Side-chain swaps in a minibinder against a Bacillales lipoprotein

Target, a lipoprotein from Bacillales (possibly one domain of it): MLNGFRVITSGVVLGAILLSGCNNSAEPDEAQQEKSPVMNENPDSNTGETQNAEVIKKGVGDVIQSIKGLESEISTEADSEKIQEMGKEISSTWDSIEKQVEGEYPNWYERIEKNLYPLIGESGNPDKDLEKIKRLSEATKEDLQLFLEEVR

Starting binder: NNFYDEDFESEEEYLRTALNDFRFIVQIKAERAEEKIRTASGAERERLERKYREAVELMELLREGPEELTEESAYRQVREFRDV

This is the structural model for those sequences.
């Protein structure tokens, strides 16, 4: 009853992915001549994608570690000011890769933020709900771990 | 027993919570902009100063709550600070 807004499927229909004809105009020179596997003929001309994947993998790992740090604080001292500072650290770590994730994996971007933002927000709540933080930490880590498999 | 009234109250409480979460995120961005301004110059300093003022204004809208923002419209505005 309460969670309709938080569990918003992005609702964006992915119909566009069915456009099998959106071969970016691979300027046909090459494709017209070859009926064979074209990949043999092309040198690796797209290196930016590999660098983005490595940046994203590192940043995702760092966010997971920062969330684990928050969980550890809750399990020991549960100091309110420290929890808030760790929420800020999670935010800063996510910010370092946010544009790359949004650009390369927009559906994952929205999925991850659905739990990550409430996690960060609750860490700053003066009357923070530690059980909510634990639940959101687990949900966010699960999303990030699944996403990491996708980027690999 | 009016199911609509109960749902409306639950949805309003949910929205207030979500807006409060967003408000803290925007506060983080405002603090980060303020910190970066100290060492920025030129166009970057002007951009950060503008973002800081926009963040403070958005925090006020988020504090005012559901009459000013929906969850979706708040999220879209929060995203404007992802480069801060």
């Amino acid at each position: 009853m309460l969670n309709g807004f938080r569990v918003i499927t992005s609702g964006v229909v992915l119909g566009a992915i069915l456009l099998s004809g959106c071969n970016n105009s691979a300027e046909p020179d090459e494709a017209q001549q070859e009926k064979s596997p074209v990949m043999n003929e092309n040198p690796d001309s797209n290196t930016g994608e590999t660098q983005n994947a490595e940046v994203i993998k590192k940043g995702v790992g760092d966010v997971i570690q920062s969330i684990k740090g928050l969980e550890s604080e809750i399990s020991t001292e549960a100091d309110s000011e420290k929890i808030q500072e760790m929420g800020k650290e999670i935010s800063s770590t996510w910010d370092s890769i946010e544009k790359q994730v949004e650009g390369e994996y927009p559906n994952w971007y929205e999925r991850i933020e659905k739990n990550l933002y409430p996690l960060i927000g609750e860490s700053g709540n003066p009357d923070k709900d530690l059980e909510k933080i634990k639940r959101l930490s687990e949900a966010t880590k699960e999303d990030l771990q699944l996403f990491l498999e996708e980027v690999r | 027993n009016n199911f609509y009234d109960e749902d409306f109250e639950s949805e309003e409480e949910y929205l207030r919570t979500a807006l409060n979460d967003f408000r803290f995120i925007v506060q983080i961005k405002a603090e980060r902009a303020e910190e970066k301004i100290r060492t920025a110059s030129g166009a970057e300093r002007e951009r950060l100063e503008r973002k800081y003022r926009e963040a403070v204004e958005l925090m006020e809208l988020l504090r005012e709550g559901p009459e000013e923002l929906t969850e979706e419209s708040a999220y879209r505005q929060v995203r404007e600070f992802r480069d801060v």

All structures and outcomes here came from computed predictions, not from measurements.

1. The first mutant made Phe22Ile and Arg82Lys in the starting binder, the initial template. Phe22 had rested on target Tyr117, while Arg82 touched target Glu98 and paired with Glu102. The mutant was predicted to underperform the template. Lys82 kept those contacts, but Ile22 had no steady partner, so the lost aromatic packing was the likelier cause.

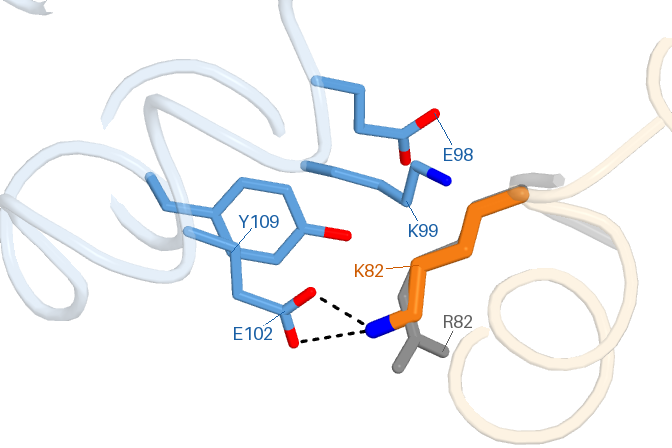
Arg82Lys beside target Glu98 and Glu102, with the old side chain gray, the new one orange and target residues blue. Here and below, any dashes link polar atoms that lie close in one sampled model; a bond that most other predictions lack is treated as absent in the text.

2. Glu11Ile replaced a first-helix residue that only grazed target Phe5. It left the predicted hold on the target far looser. The binder could not be placed reliably, and so faint an original contact did not explain why.

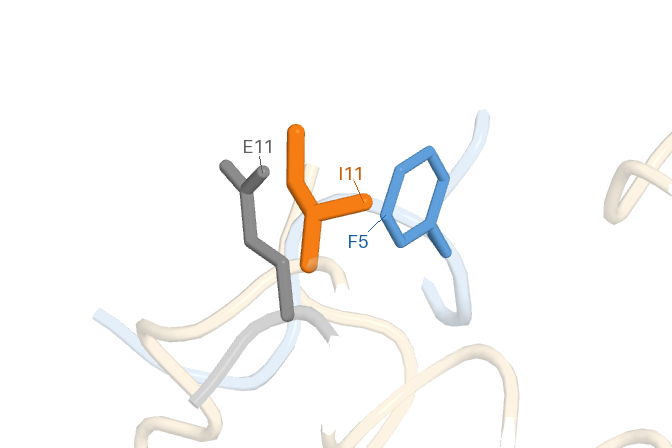
Glu11Ile near target Phe5.

3. Ala18Arg, Glu31Lys and Asp83Leu came together. Ala18 had no steady partner, Glu31 formed a salt bridge with target Lys88, and Asp83 brushed target Lys99. The swaps appeared to have essentially no effect on modelled binding. Arg18 reached target Pro118 and the Lys88 bridge disappeared, so gains and losses may have cancelled. The template was kept.

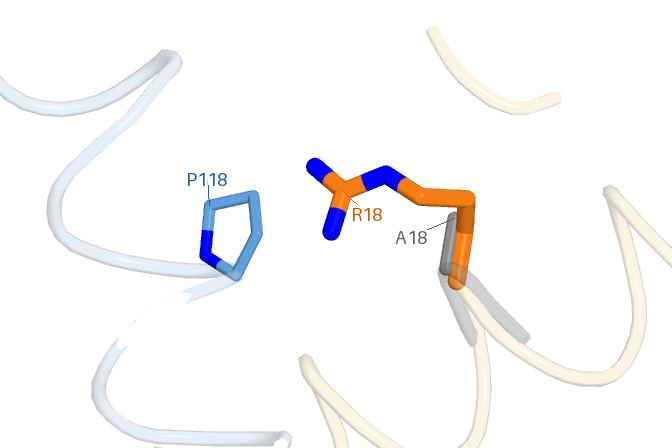
Ala18Arg near target Pro118.

4. This mutant combined Phe24Leu, Arg79Met and Asp83Phe. Phe24 had lain across target Gln84, Lys88, Ile120, Gly121 and Gly124, Arg79 paired with target Glu102, and Asp83 skimmed target Lys99. It was predicted to fall far short of the template. No dependable pose emerged, plausibly because a broad ring and a salt bridge were removed together.

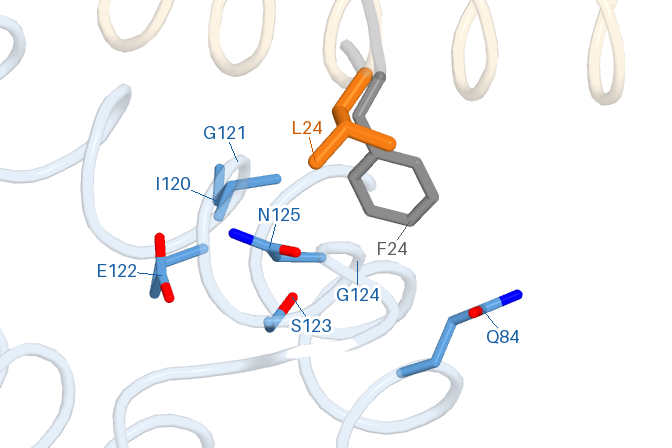
Phe24Leu with target Gln84, Ile120, Gly121 and Gly124.

5. Next came Glu6Asp, Asp21Glu and Tyr75Arg. Glu6 had been free of the target, Asp21 lay against target Pro118 and Gly121, and Tyr75 touched target Tyr117 and hydrogen-bonded to Glu113. The computed hold was looser. In a different pose, Glu21 bridged to target Lys132 but stayed near the like-charged Glu122, while Arg75 hardly reached target Glu113. The new bridge may not have repaid the lost packing.

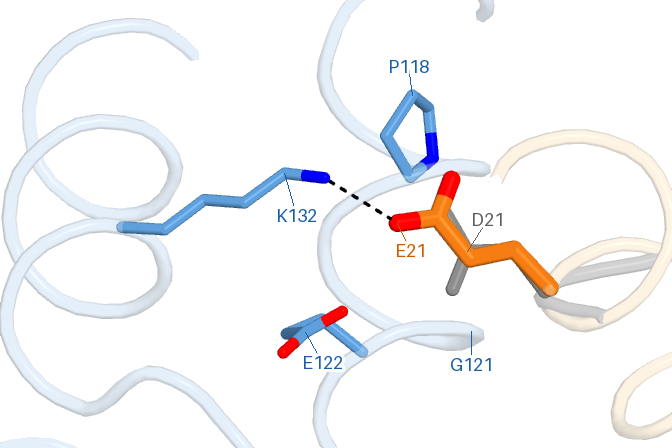
Asp21Glu among target Pro118, Gly121, Glu122 and Lys132.

6. Ser10Met and Val78Trp changed a loop residue without a target partner and a third-helix residue that grazed target Tyr117. The pair appeared to impair predicted binding severely. No trustworthy pose resulted. Tryptophan may have been too bulky there, though it was not tested alone.

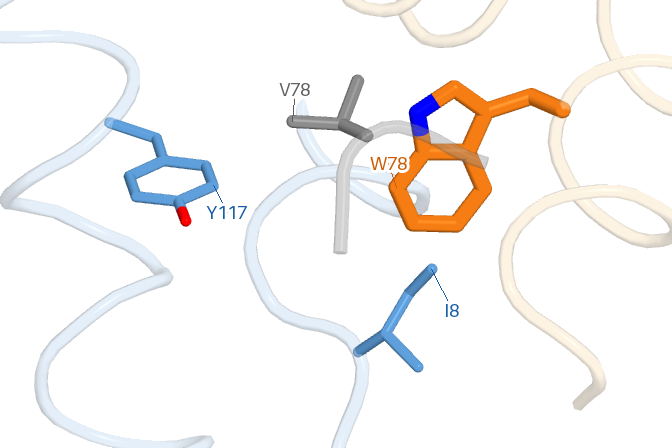
Val78Trp near target Ile8 and Tyr117.

7. Glu71Asp shortened a third-helix side chain that made no lasting target contact. The mutant was predicted to underperform the template by a wide margin. The pose shifted, adding salt bridges to target Lys132 and Glu98 but taking binder Asp21 off target Pro118. These contacts did not explain the drop, though aspartate's weaker preference for helices might have contributed.

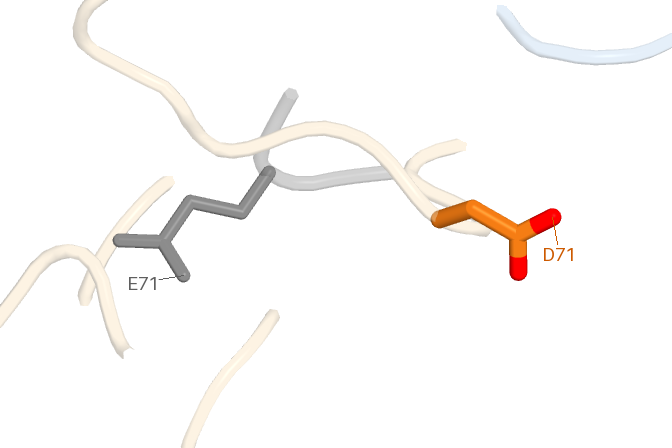
Glu71Asp, with no target residue close enough to draw.

8. Ala18Asp, Ile28Asn and Val84Arg were made at once. Ala18 had no regular contact, Ile28 leaned on target Lys88 and Ser91, and Val84 brushed target Asp95. They left the expected hold much looser. The binder had no reliable placement, and trading Ile28's hydrocarbon surface for a polar amide was one plausible cause.

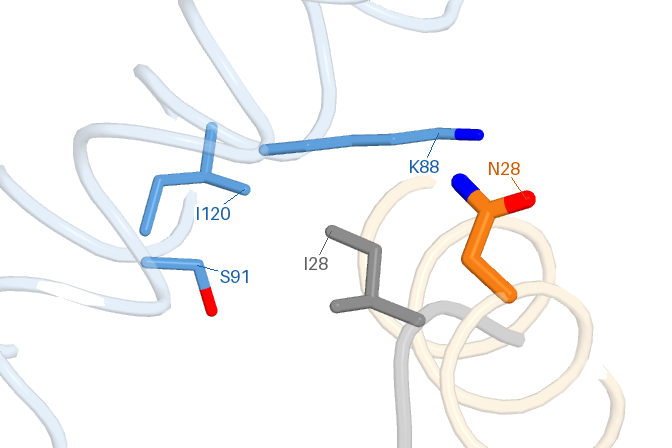
Ile28Asn with target Lys88, Ser91 and Ile120.

9. Tyr14Trp and Ala18Phe, at first-helix positions lacking steady contacts, accompanied Tyr75Arg, which replaced the ring on target Glu113 and Tyr117. Modelled binding appeared to suffer greatly. With no convincing pose, any harm from the added bulk could not be separated from the loss of that ring.

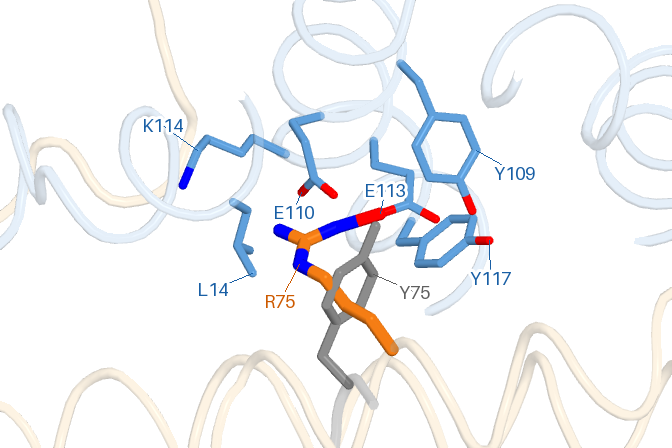
Tyr75Arg near target Glu110, Glu113 and Tyr117.

10. Tyr14Ile and Asp21Phe replaced an unengaged tyrosine and the aspartate lying on target Pro118 and Gly121, near Glu122. The mutant was predicted to do far worse than the template. Its pose was uncertain. Any relief of charge repulsion may have been outweighed by putting a large ring in a small polar residue's place.

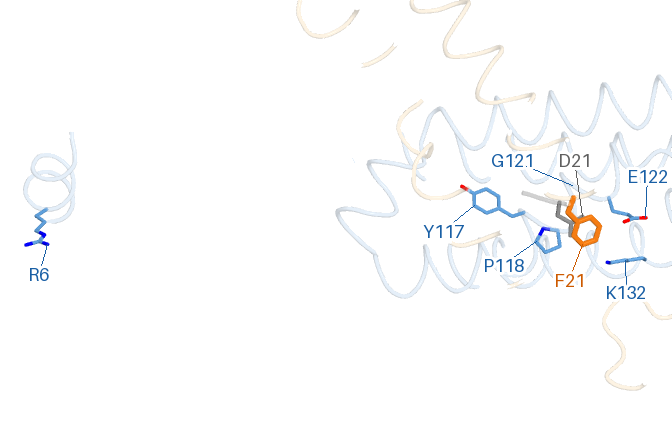
Asp21Phe among target Pro118, Gly121, Glu122 and Lys132.

11. Arg23Tyr changed a first-helix residue with no steady target partner. It left the predicted hold tighter, and this mutant became the template. Tyr23 made no lasting contact either, but the pose shifted: binder Lys29 bridged to target Glu98, binder Arg79 bridged to target Glu110, and binder Arg32 settled against target Asp95. The benefit was probably indirect, through better seating of basic side chains against the target's acids.

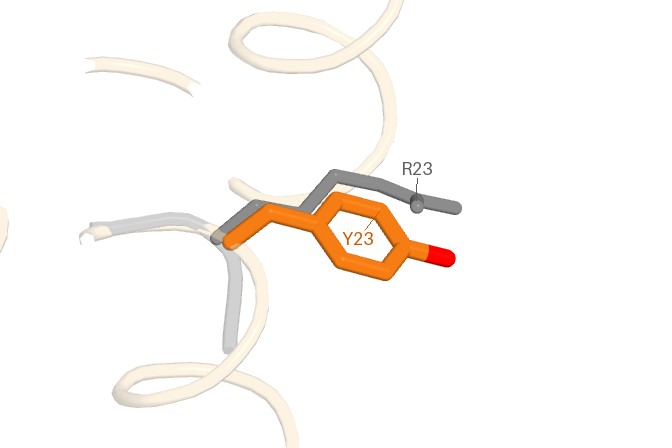
Arg23Tyr, with no target residue close enough to draw.

12. Lys29His and Leu69Met altered the lysine that bridged target Asp95 and Glu98, plus a loop residue outside the interface. They appeared to impair computed binding sharply. His29 made only a hydrogen bond to target Asp95, and binder Arg82 moved its bridge from target Glu102 to Glu98. A shorter, mostly neutral histidine probably served this acidic patch less well.

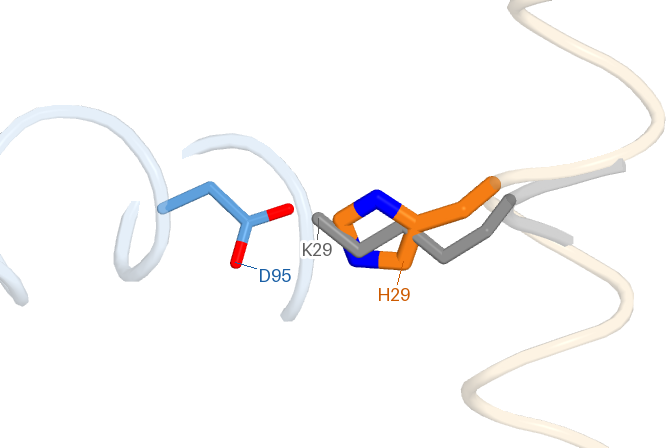
Lys29His beside target Asp95.

13. Asp5Tyr was paired with Tyr75Arg. Asp5 had been an unengaged loop residue, while Tyr75 touched target Glu113 and Tyr117. The mutant was predicted to outperform the template and replaced it. In a different pose, Tyr5 lay on target Pro118 and Arg75 on target Tyr117. Aromatic rings pack well against proline, and Tyr75Arg had featured in two losing mutants, but neither swap was tested alone, so the gain belonged to the pair.

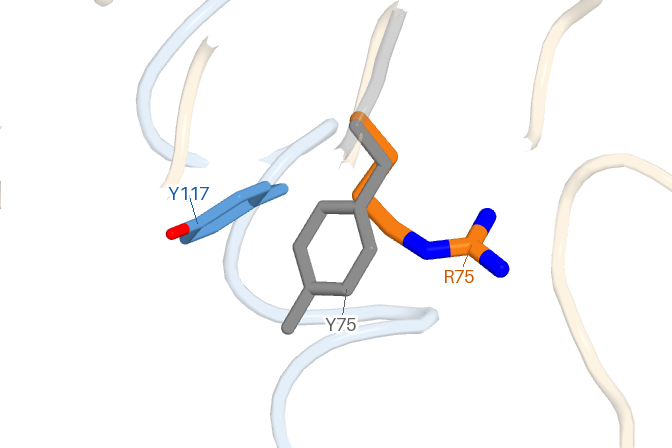
Tyr75Arg beside target Tyr117.

14. Phe24Arg came with Glu46Arg and Glu49Asn. Phe24 now covered target Gly121, Gly124, Asn125 and Pro126, while both second-helix glutamates lacked target partners. The modelled hold became far looser. The binder sat differently, with Arg24 only grazing target Asn125. Glycines leave the backbone exposed, and that surface likely suited a flat ring better than a flexible, charged chain.

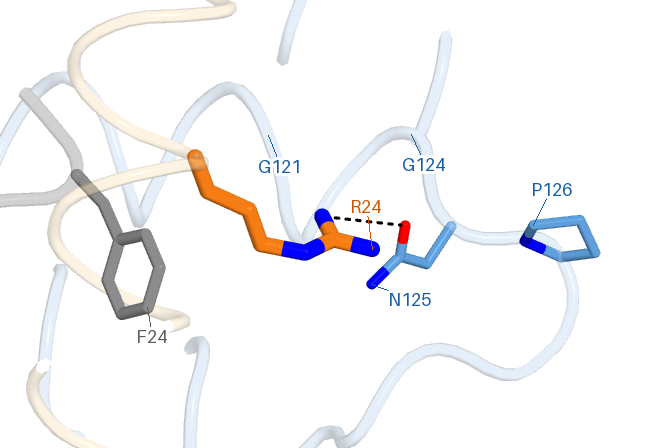
Phe24Arg with target Gly121, Gly124, Asn125 and Pro126.

15. Phe24Tyr, Lys29Tyr and Gln77Met changed, respectively, the ring on that same patch, the lysine paired with target Asp95, and a third-helix residue with no steady contact. They appeared to improve predicted binding, and all three were carried forward. Tyr24 kept the ring's contacts, Tyr29 both pressed against and hydrogen-bonded to target Asp95, and Met77 stayed unengaged. Packing plus a hydrogen bond may have more than replaced the salt bridge.

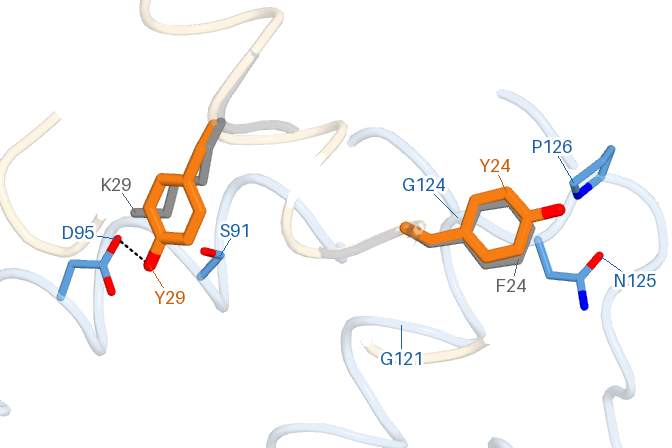
Phe24Tyr and Lys29Tyr with target Asp95, Gly121, Gly124 and Pro126.

16. Asp7Gln and Tyr29Arg replaced a loop aspartate paired with target Arg135 and the tyrosine on target Asp95. The mutant was predicted to trail the template badly. Arg29 bridged target Asp95 and Glu98 and hydrogen-bonded to Tyr117, but Gln7 scarcely reached target Arg135, and binder Val78 came off target Tyr117. The new charge pairs apparently could not offset the lost bridge and packing.

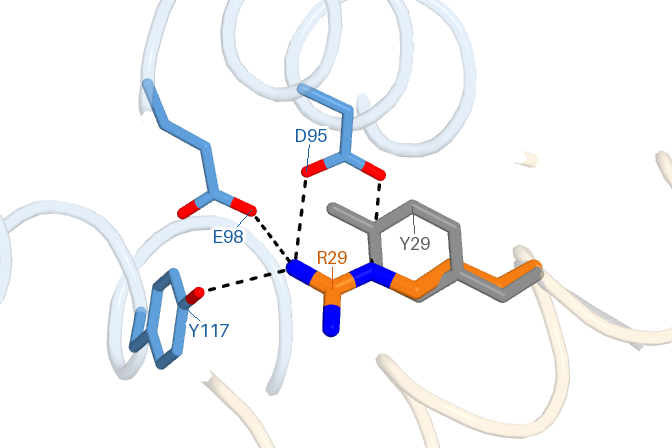
Tyr29Arg near target Asp95, Glu98 and Tyr117.

17. Asp21Tyr was combined with Pro66Met. Asp21 had touched target Pro118 and by now paired with Lys132, while the binder's Pro66 was an unengaged loop residue. The expected hold was much looser. No reliable pose was found, as with phenylalanine at position 21, suggesting that a ring fitted poorly there, although losing the proline could also have mattered.

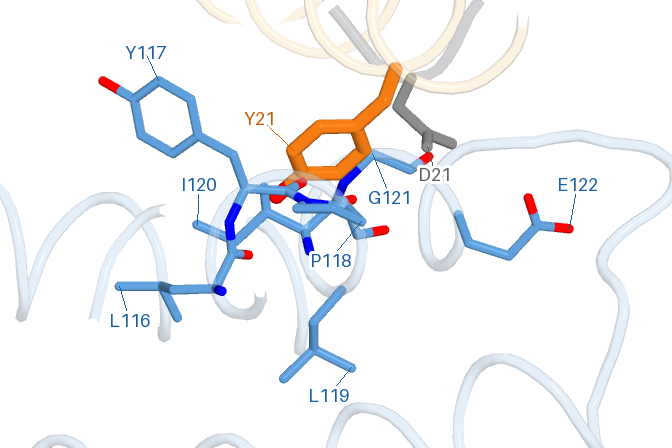
Asp21Tyr near target Pro118, Gly121 and Glu122.

18. Asn1Arg and Met77Phe changed residues at the N-terminus and in the third helix, neither in steady contact with the target. They appeared to impair modelled binding. Arg1 gained a backbone hydrogen bond to target Asn115 and Phe77 found no partner, while binder Tyr5 left target Pro118, perhaps a poor exchange.

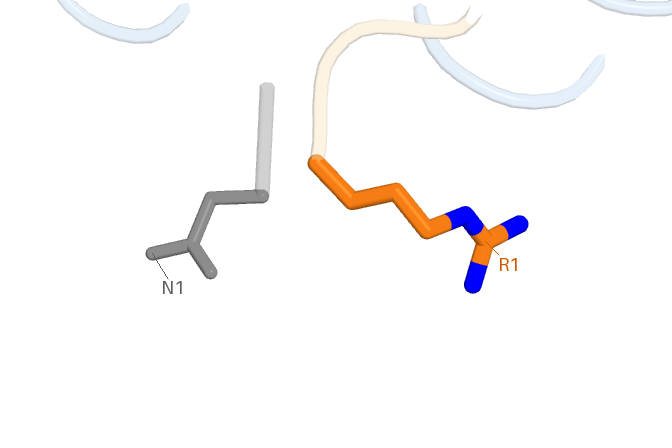
Asn1Arg, with no target residue close enough to draw.

19. Glu57Val replaced a second-helix residue that had no lasting target contact. The mutant was predicted to underperform the template. Val57 touched target Val12, outside the main site, while binder Val78 left target Tyr117 and binder Arg79 lost its hydrogen bond to target Tyr109. Other contacts formed, but the shift may have seated the third helix less well.

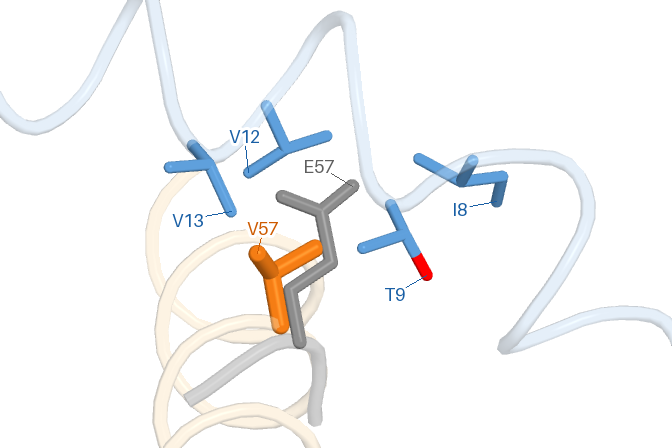
Glu57Val near target Ile8, Thr9, Val12 and Val13.

The best design was mutant 15, which carried Asp5Tyr, Arg23Tyr, Phe24Tyr, Lys29Tyr, Tyr75Arg and Gln77Met. It was predicted to bind far better than the start, with a confidently modelled interface.

Its sequence: NNFYYEDFESEEEYLRTALNDFYYIVQIYAERAEEKIRTASGAERERLERKYREAVELMELLREGPEELTEESARRMVREFRDV

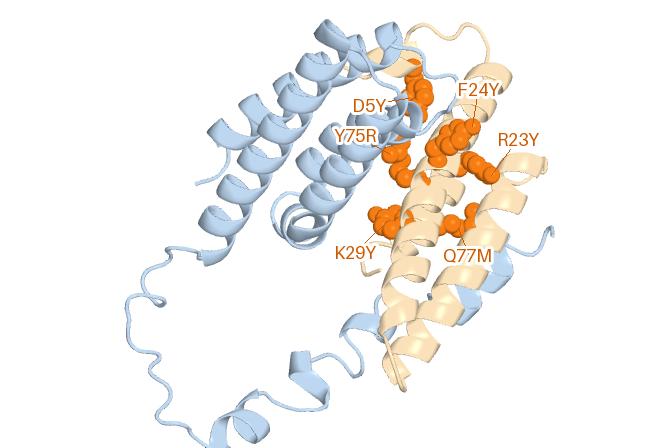
The whole final complex, with the target pale blue, the binder pale orange and side chains that differ from the start as orange spheres.

The predictions favored a binder that covered target Tyr117 through Pro126 largely with rings and hydrophobic side chains. Binder Tyr4 and Tyr5 lay on target Pro118, binder Phe22, Ile25, Arg75 and Val78 surrounded target Tyr117, and an aromatic residue at binder position 24 covered the glycine patch. Nearby, binder Ile28 packed against target Lys88 and Ser91, and binder Tyr29 gave target Asp95 both packing and a hydrogen bond.

Around that core, they favored complementary charges: acids at binder positions 7 and 21 for target Arg135 and Lys132, and arginines at 32, 79 and 82 for target Asp95, Glu98, Glu102, Glu110 and Glu113. The bridge from binder Glu31 to target Lys88 looked more dispensable.

They disfavored mutants that removed the ring at binder position 22 or 24, put a ring at 21 or 78, made 28 polar, or placed histidine or arginine at 29, though each of those swaps came with others. Single swaps at 11, 23, 57 and 71 showed that even residues with little or no target contact could change predicted binding.